Fitting a nanobody to an N-acetyltransferase from Naasia

This site on an N-acetyltransferase from Naasia poses a mixed chemical problem: a binder must accommodate strands bearing aromatic and polar side chains, loops carrying acids, and a hydrophobic stretch of helix. Every structure and binding effect described here is predicted, and none is measured.

Target sequence: MTDTTAHDTTAHDSTSNAAAGVPADSTVRFDADTNRYIIELGGAYAGFSQVVLRNDQVVFIHTVIDEKFEGHGLGSRLIKAALEDVRDKGKRIVAVCPFVTAYLTKHPEWASLRDRPTSELLSSLVG

Starting nanobody: DVQLQASGGGSVQAGGSLRLSCVASQNIRQFIKVGWYRQVPGSQRERVALILEDLTVYAGSVEGRFTISRDNAKNSIYLQMNNLKPEDSAVYYCRAERLRDYWGQGTQVTVSS

Predicted complex (target, then binder):
């Protein structure tokens, strides 16, 4: 019975700050200057979700994870954190971009906050 | 910074076809809207076609004749122009929007009757 208790103290206490669904080295923030939720991994800009603020709604219109950061689950982490922020602000969710639409389909706990896009809204987005 | 290079213009007779191309220096997946505009001297630049996600909009004068598309793998935006008319003669500019607008330098389309 090998017990290699070279105790891995080097990593674990620092990673105890990880929230469920967001790894310790990823962070999500809202940038009010650009109306984007931004996800960073290891301090590097990894992607964003663009929104339009309308009445009591946050309208998600475009979501991108940079190609070099794909495969790490960052898109779902970005959207989860963004929706939590929308809820914390007392706002409603409108999904125009397909990534957020798919996320909401798989996560029905958000249904009570979801509004469907109207044709008026869609027309205003293309302008 | 983002650079857009438009090409594919030229001279054709009425009823002819042209395909315009616009190549971006960066991944066009990052752009919220991409489109084509056109301008004749002395007039305002008018929107010809625009893509936002699954939404596509055409100017009424070109609907049914023109088709906009994007190819994210080639960082390219296209405008297929069929059944061209002399009133389609203009300089065509591609446009991509991220945080600000980026414009190509334009490509001339001349349709003779």
């Amino acid at each position: 019975m090998t017990d290699t208790t070279a105790h891995d103290t080097t990593a674990h206490d620092s990673t105890s700050n990880a929230a469920a669904g967001v790894p310790a080295d990823s962070t999500v923030r809202f940038d009010a200057d650009t109306n984007r939720y931004i996800i960073e991994l290891g301090g590097a800009y990894a992607g964003f979700s663009q929104v339009v603020l309308r009445n009591d709604q946050v309208v998600f219109i475009h979501t991108v994870i940079d190609e070099k950061f794909e495969g790490h689950g960052l898109g779902s982490r970005l959207i989860k954190a963004a929706l939590e922020d929308v809820r914390d602000k007392g706002k409603r969710i409108v999904a125009v971009c397909p990534f957020v639409t798919a996320y909401l389909t798989k996560h029905p706990e958000w249904a009570s906050l979801r509004d469907r896009p109207t044709s008026e809204l869609l027309s205003s987005l293309v302008g | 910074d983002v650079q857009l290079q438009a090409s594919g213009g030229g001279s054709v007779q009425a009823g002819g076809s042209l395909r315009l191309s616009c190549v971006a220096s960066q991944n066009i997946r990052q752009f919220i809207k991409v489109g084509w505009y056109r301008q004749v001297p002395g007039s305002q630049r008018e929107r010809v076609a625009l893509i936002l996600e699954d939404l596509t909009v055409y100017a009424g004068s070109v609907e049914g004749r023109f088709t906009i598309s994007r190819d994210n793998a080639k960082n390219s935006i296209y405008l297929q122009m069929n059944n061209l008319k002399p009133e389609d003669s203009a300089v065509y500019y591609c446009r991509a929007e991220r945080l600000r607008d980026y414009w190509g330098q334009g490509t001339q389309v001349t349709v003779s009757s």

Residues are numbered sequentially along each chain, without an antibody numbering scheme. Initially, the binder's CDR1 loop lies around target H62, CDR2 reaches target L122, L125 and V126 on the helix, and CDR3 meets target T34 and R36. All mutations are in the binder. Each mutant is built from and compared with the template, meaning the best design so far.

Does I32V, in CDR1, compromise recognition of the target?

Result: No, predicted recognition is about the same, and the template stays. Isoleucine rests against target Q50 and H62. Valine, one carbon smaller, keeps both and also meets target I61, so a similar branched side chain seems adequate in this setting.

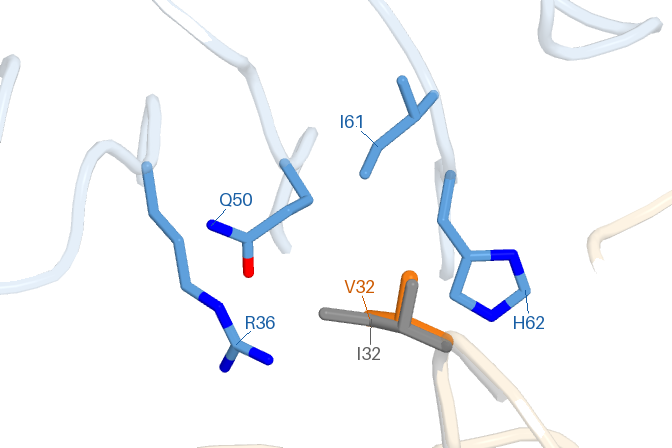
I32V near target Q50, I61 and H62, with the old side chain gray, the new one orange and target residues blue. In every panel, a dashed line is a polar contact in that particular model; a bond that most other predictions lack is treated as absent in the text.

How does the mutant carrying Q30F and V34L, both in CDR1, compare with the template in affinity?

Result: It is predicted to outperform the template by a wide margin and replaces it. Glutamine 30 only grazes the target, whereas phenylalanine settles against target V64 and D66. Binder L52 also gains contact with target I61. Neither residue at binder position 34 touches the target consistently. The ring plausibly helps by covering exposed surface, but the pair shares the credit.

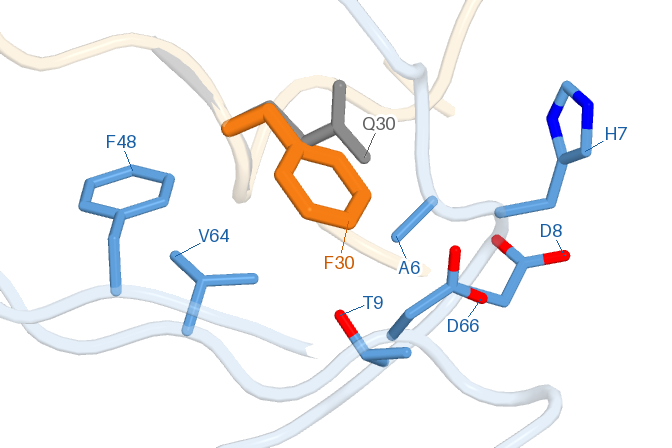
Q30F near target F48, V64 and D66, with the old binder laid onto the new pose.

Does L99M, in CDR3, improve affinity?

Result: No, predicted affinity drops sharply. Leucine lies against target T34 and R36, while methionine finds no lasting contact. Both are hydrophobic, so the compact, branched shape of leucine probably matters.

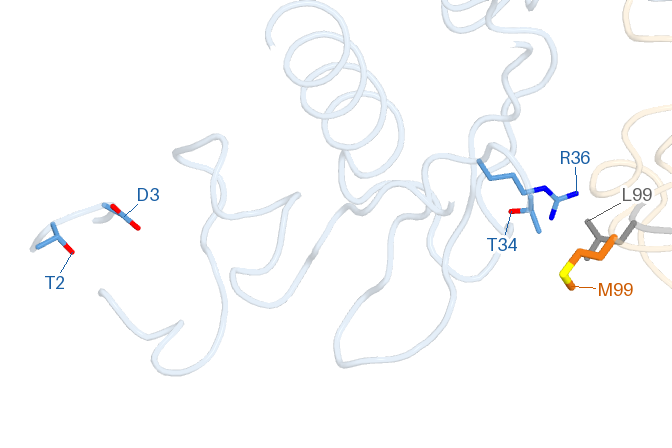
L99M near target T34 and R36.

Does the mutant with F30Y in CDR1 and L52I in CDR2 show improved binding?

Result: No, predicted binding declines greatly. In the template, F30 touches target V64 and D66, and L52 touches target I61 and V126. The mutant cannot be placed reliably on the target. The added hydroxyl or the shifted branch point could be responsible, and the pair does not separate them.

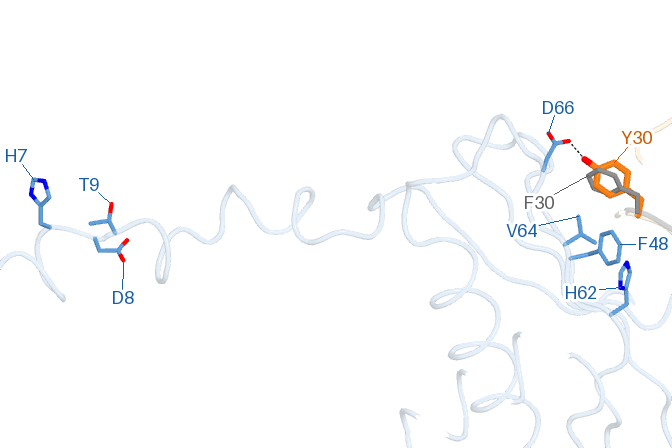
F30Y near target F48, H62, V64 and D66.

Does L50F, in CDR2, compromise recognition?

Result: Yes, predicted recognition is severely compromised. Leucine sits against target V126 on the helix, and with phenylalanine no dependable binding arrangement emerges. A rigid ring may fit poorly in the space leucine occupies.

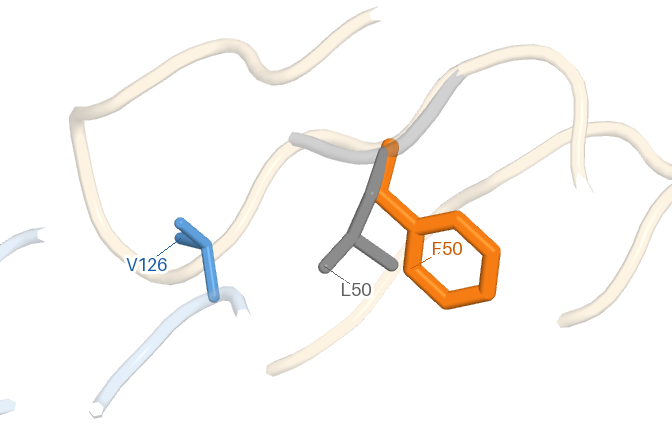
L50F near target V126, with the mutant laid onto the template's pose.

How does the CDR2 mutant carrying L50I and V57I compare with the template?

Result: It falls far short in predicted affinity. Both original side chains touch target V126, and the mutant's position on the target is uncertain. Hydrophobic character is preserved, which suggests that shape matters around this valine, though neither mutation can be singled out.

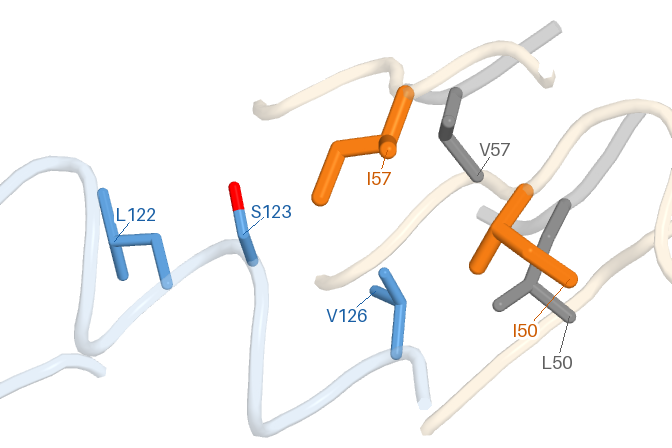
L50I and V57I near target L122, S123 and V126.

Does L52S, in CDR2, improve affinity?

Result: No, computed affinity drops steeply. Leucine spans target I61 on a strand and V126 on the helix, while the serine mutant yields no trustworthy complex. A small polar side chain is probably unable to cover these nonpolar surfaces.

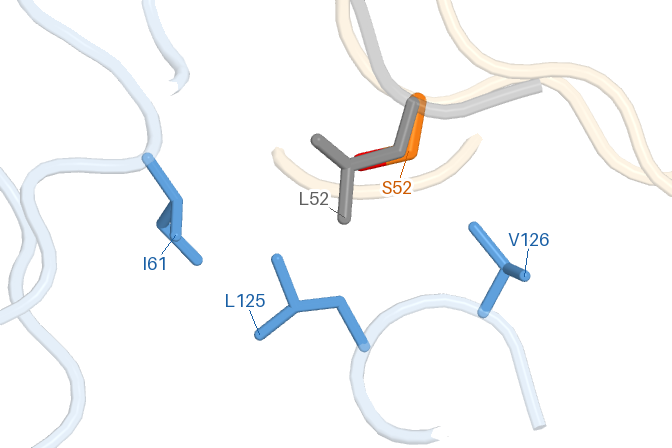
L52S near target I61, L125 and V126, with the mutant laid onto the template's pose.

Does the CDR2 mutant E53R show improved binding?

Result: No, predicted binding is much weaker. Glutamate hydrogen-bonds to target H62 and lies against target C97 and P98. With arginine, the binder has no reliable placement. Arginine is longer, reverses the charge and donates hydrogen bonds where glutamate accepts them, so it likely cannot reproduce the pairing with histidine.

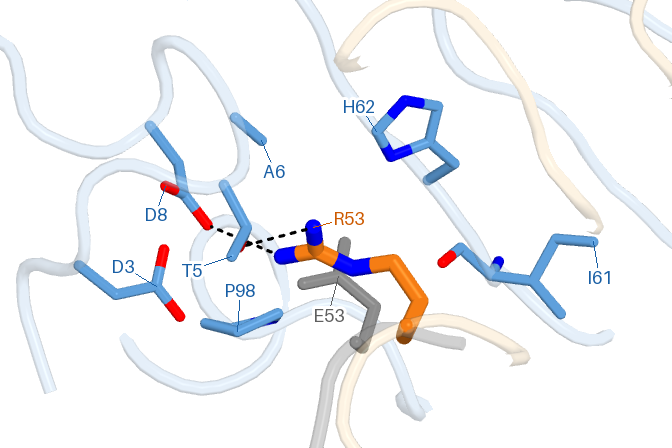
E53R near target I61, H62 and P98.

Does F30W, in CDR1, compromise recognition?

Result: No, predicted recognition improves, and this mutant becomes the template. Tryptophan keeps phenylalanine's contacts with target V64 and D66 and extends to target Y45 and F48. Its larger ring system appears to cover more of this aromatic patch on the strands.

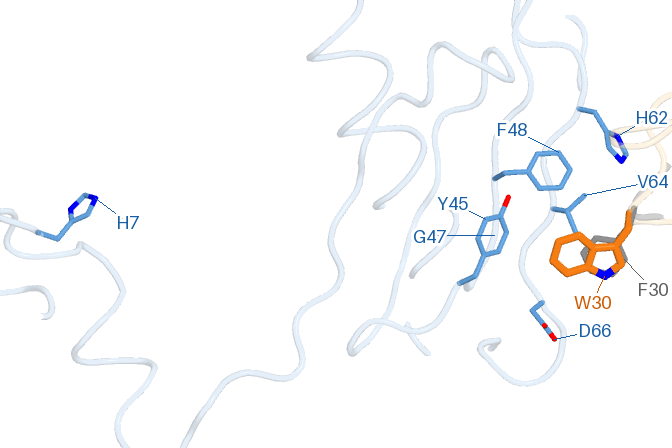
F30W near target Y45, F48, V64 and D66.

How does the CDR1 mutant carrying W30F and I32V compare with the template?

Result: Its predicted affinity falls far short. Phenylalanine gives up target Y45 and F48. Valine keeps target Q50 and H62 and adds I61, but loses F48, which isoleucine touches in this template. Both positions thus withdraw from the same ring, a plausible cost. The earlier tolerance of I32V may depend on its surroundings.

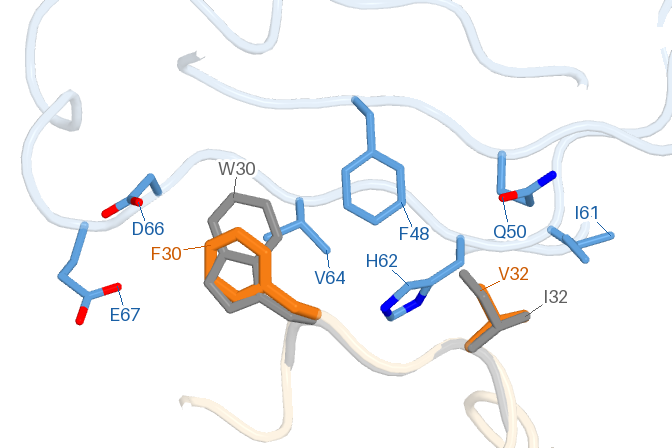
W30F and I32V near target F48, Q50, I61, H62, V64 and D66.

Does L52Y, in CDR2, improve affinity?

Result: No, predicted affinity drops sharply. Leucine here touches only target I61. Tyrosine keeps that contact, hydrogen-bonds to the I61 backbone and reaches target V96, L125 and V126. However, binder L55 loses target L122 and V126, and binder I32 loses target F48. The bulky ring seems to gain its contacts by displacing other parts of the interface.

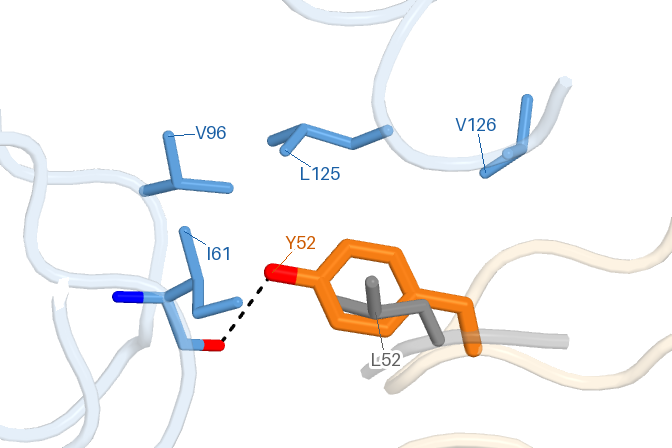
L52Y near target I61, V96, L125 and V126.

Does the mutant with W30F in CDR1 and L55I in CDR2 show improved binding?

Result: No, predicted binding declines. Phenylalanine again leaves target Y45 and F48, and binder I32 also loses F48. Leucine 55 rests on target L122 and V126, which isoleucine merely brushes. Giving up tryptophan could account for the decline, so the separate cost of L55I is unknown.

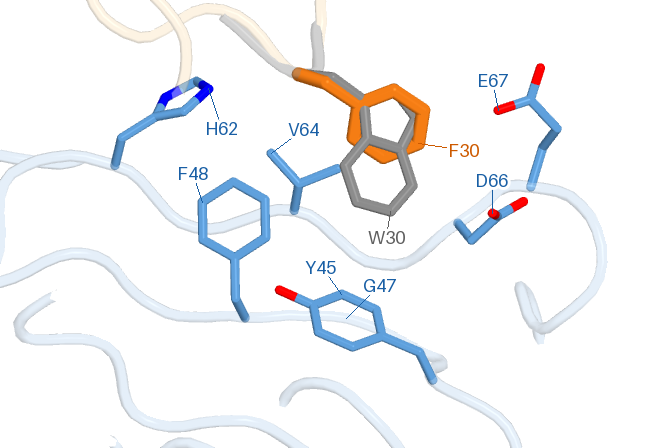
W30F near target Y45, F48, V64 and D66.

Does E53L, in CDR2, compromise recognition?

Result: Yes, predicted recognition suffers badly. Glutamate hydrogen-bonds to target H62 beside target C97 and P98, while the leucine mutant has no credible docked position. Leucine's side chain cannot form hydrogen bonds. Together with E53R, this suggests that the position needs an acceptor for the histidine.

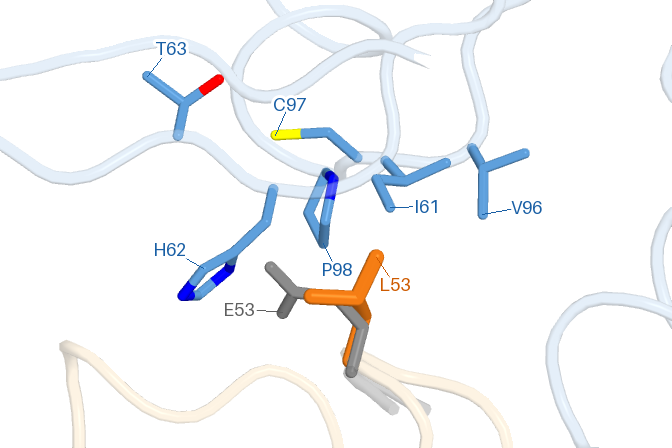
E53L near target H62, C97 and P98.

How does the mutant carrying I32G in CDR1 and L52M in CDR2 compare with the template?

Result: It falls far short in predicted affinity, and its binding geometry is unresolved. Glycine removes the side chain that meets target F48, Q50 and H62, while methionine replaces the leucine against target I61 with a more flexible chain. Either could unsettle the fit.

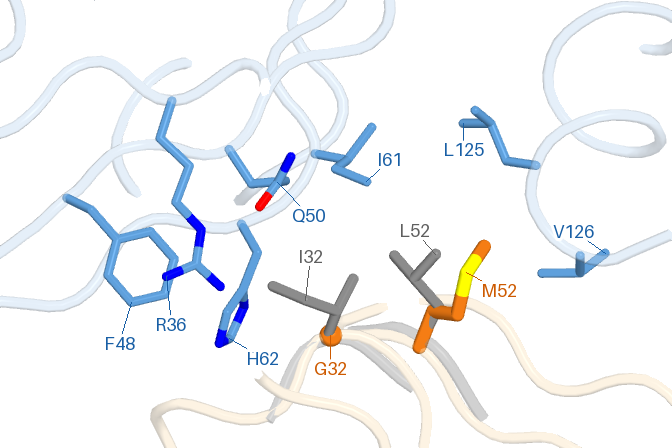
I32G and L52M near target F48, Q50, I61 and H62, with the mutant laid onto the template's pose.

Does F31L, in CDR1, improve affinity?

Result: No, predicted affinity drops. The backbone hydrogen bond to target H62 survives, but binder I32 loses target F48, and binder R98 comes close to target R36, another positive charge. The phenylalanine ring may act indirectly, by supporting the shape of the binder's loops.

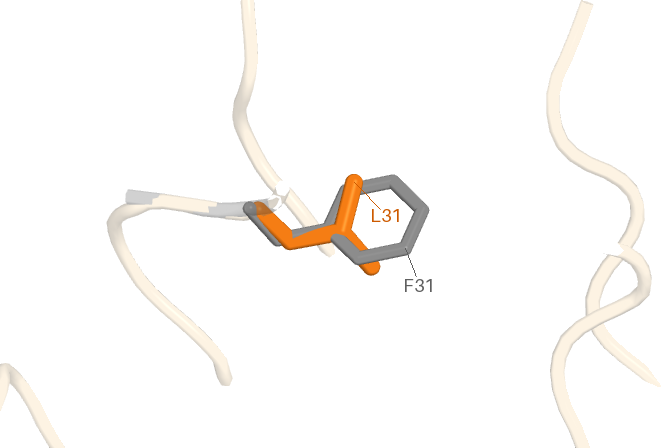
F31L, with no target residue close enough to be drawn.

Does the mutant with R29G in CDR1 and L55P in CDR2 show improved binding?

Result: No, predicted binding declines greatly, and no convincing complex emerges. In the template, R29 forms salt bridges with target E67 and E70 and hydrogen bonds with target H62 and the I65 backbone, while L55 touches target L122 and V126. Glycine removes the charge and proline constrains the backbone, so either mutation could be costly.

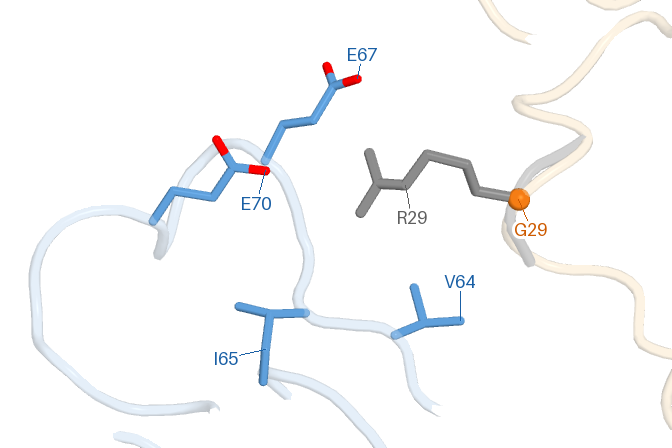
R29G near target I65, E67 and E70, with the mutant laid onto the template's pose.

Does R98G, in CDR3, compromise recognition?

Result: No, predicted recognition improves, and this mutant becomes the template. Arginine and glycine both make only glancing contact with target R36, and binder R29 loses its hydrogen bond to the target I65 backbone. The contacts do not explain the gain, though removing a positive charge near R36 may relieve repulsion.

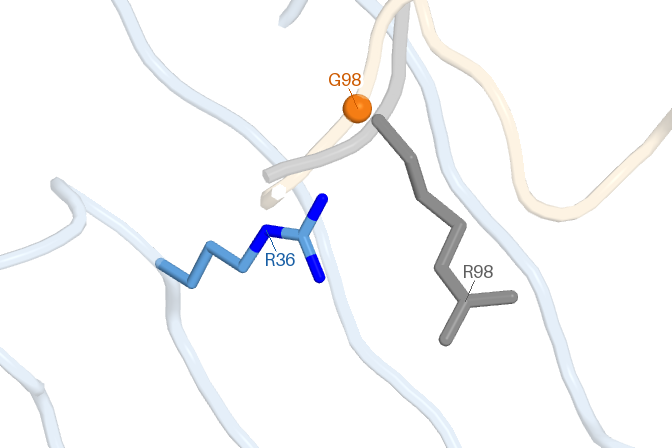
R98G near target R36.

The best design overall carries Q30W, V34L and R98G. It is predicted to bind far better than the starting nanobody, and its interface is modelled with confidence.

Final nanobody: DVQLQASGGGSVQAGGSLRLSCVASQNIRWFIKLGWYRQVPGSQRERVALILEDLTVYAGSVEGRFTISRDNAKNSIYLQMNNLKPEDSAVYYCRAEGLRDYWGQGTQVTVSS

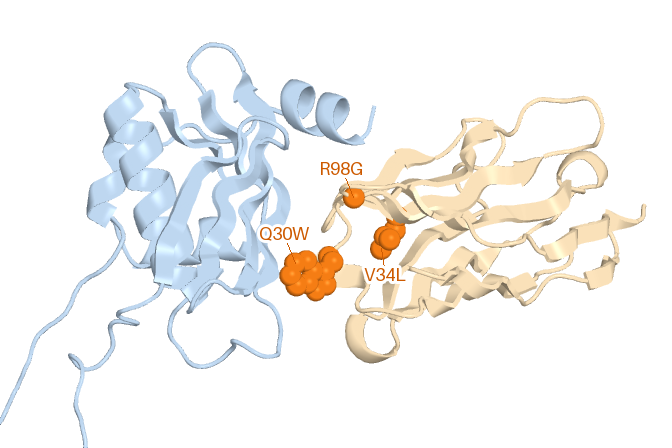
The whole final complex, with the target pale blue, the binder pale orange and side chains that differ from the start as orange spheres.

On the target's strands, the predictions favor a broad aromatic side chain, tryptophan at binder position 30, across target Y45, F48, V64 and D66, with binder I32 alongside at target F48, Q50 and H62. Target H62 appears to want polar partners: binder E53 and the backbone of binder R29 and F31, whose ring is also worth keeping. Binder N27 adds a hydrogen bond to target E67.

Toward the helix, the predictions favor keeping medium-sized aliphatic side chains: binder L50, L55 and V57 around target V126, and binder L52 against nearby target I61. Binder K33 and R47 supply hydrogen bonds to the target backbone there. At target T34 and R36, they favor leucine at binder position 99 and glycine over arginine at 98.

The predictions argue against rings at binder positions 50 and 52, serine at 52, arginine or leucine at 53, and methionine at 99. Even conservative hydrophobic swaps deserve caution, and new contacts are poor value when they come at the expense of the existing fit.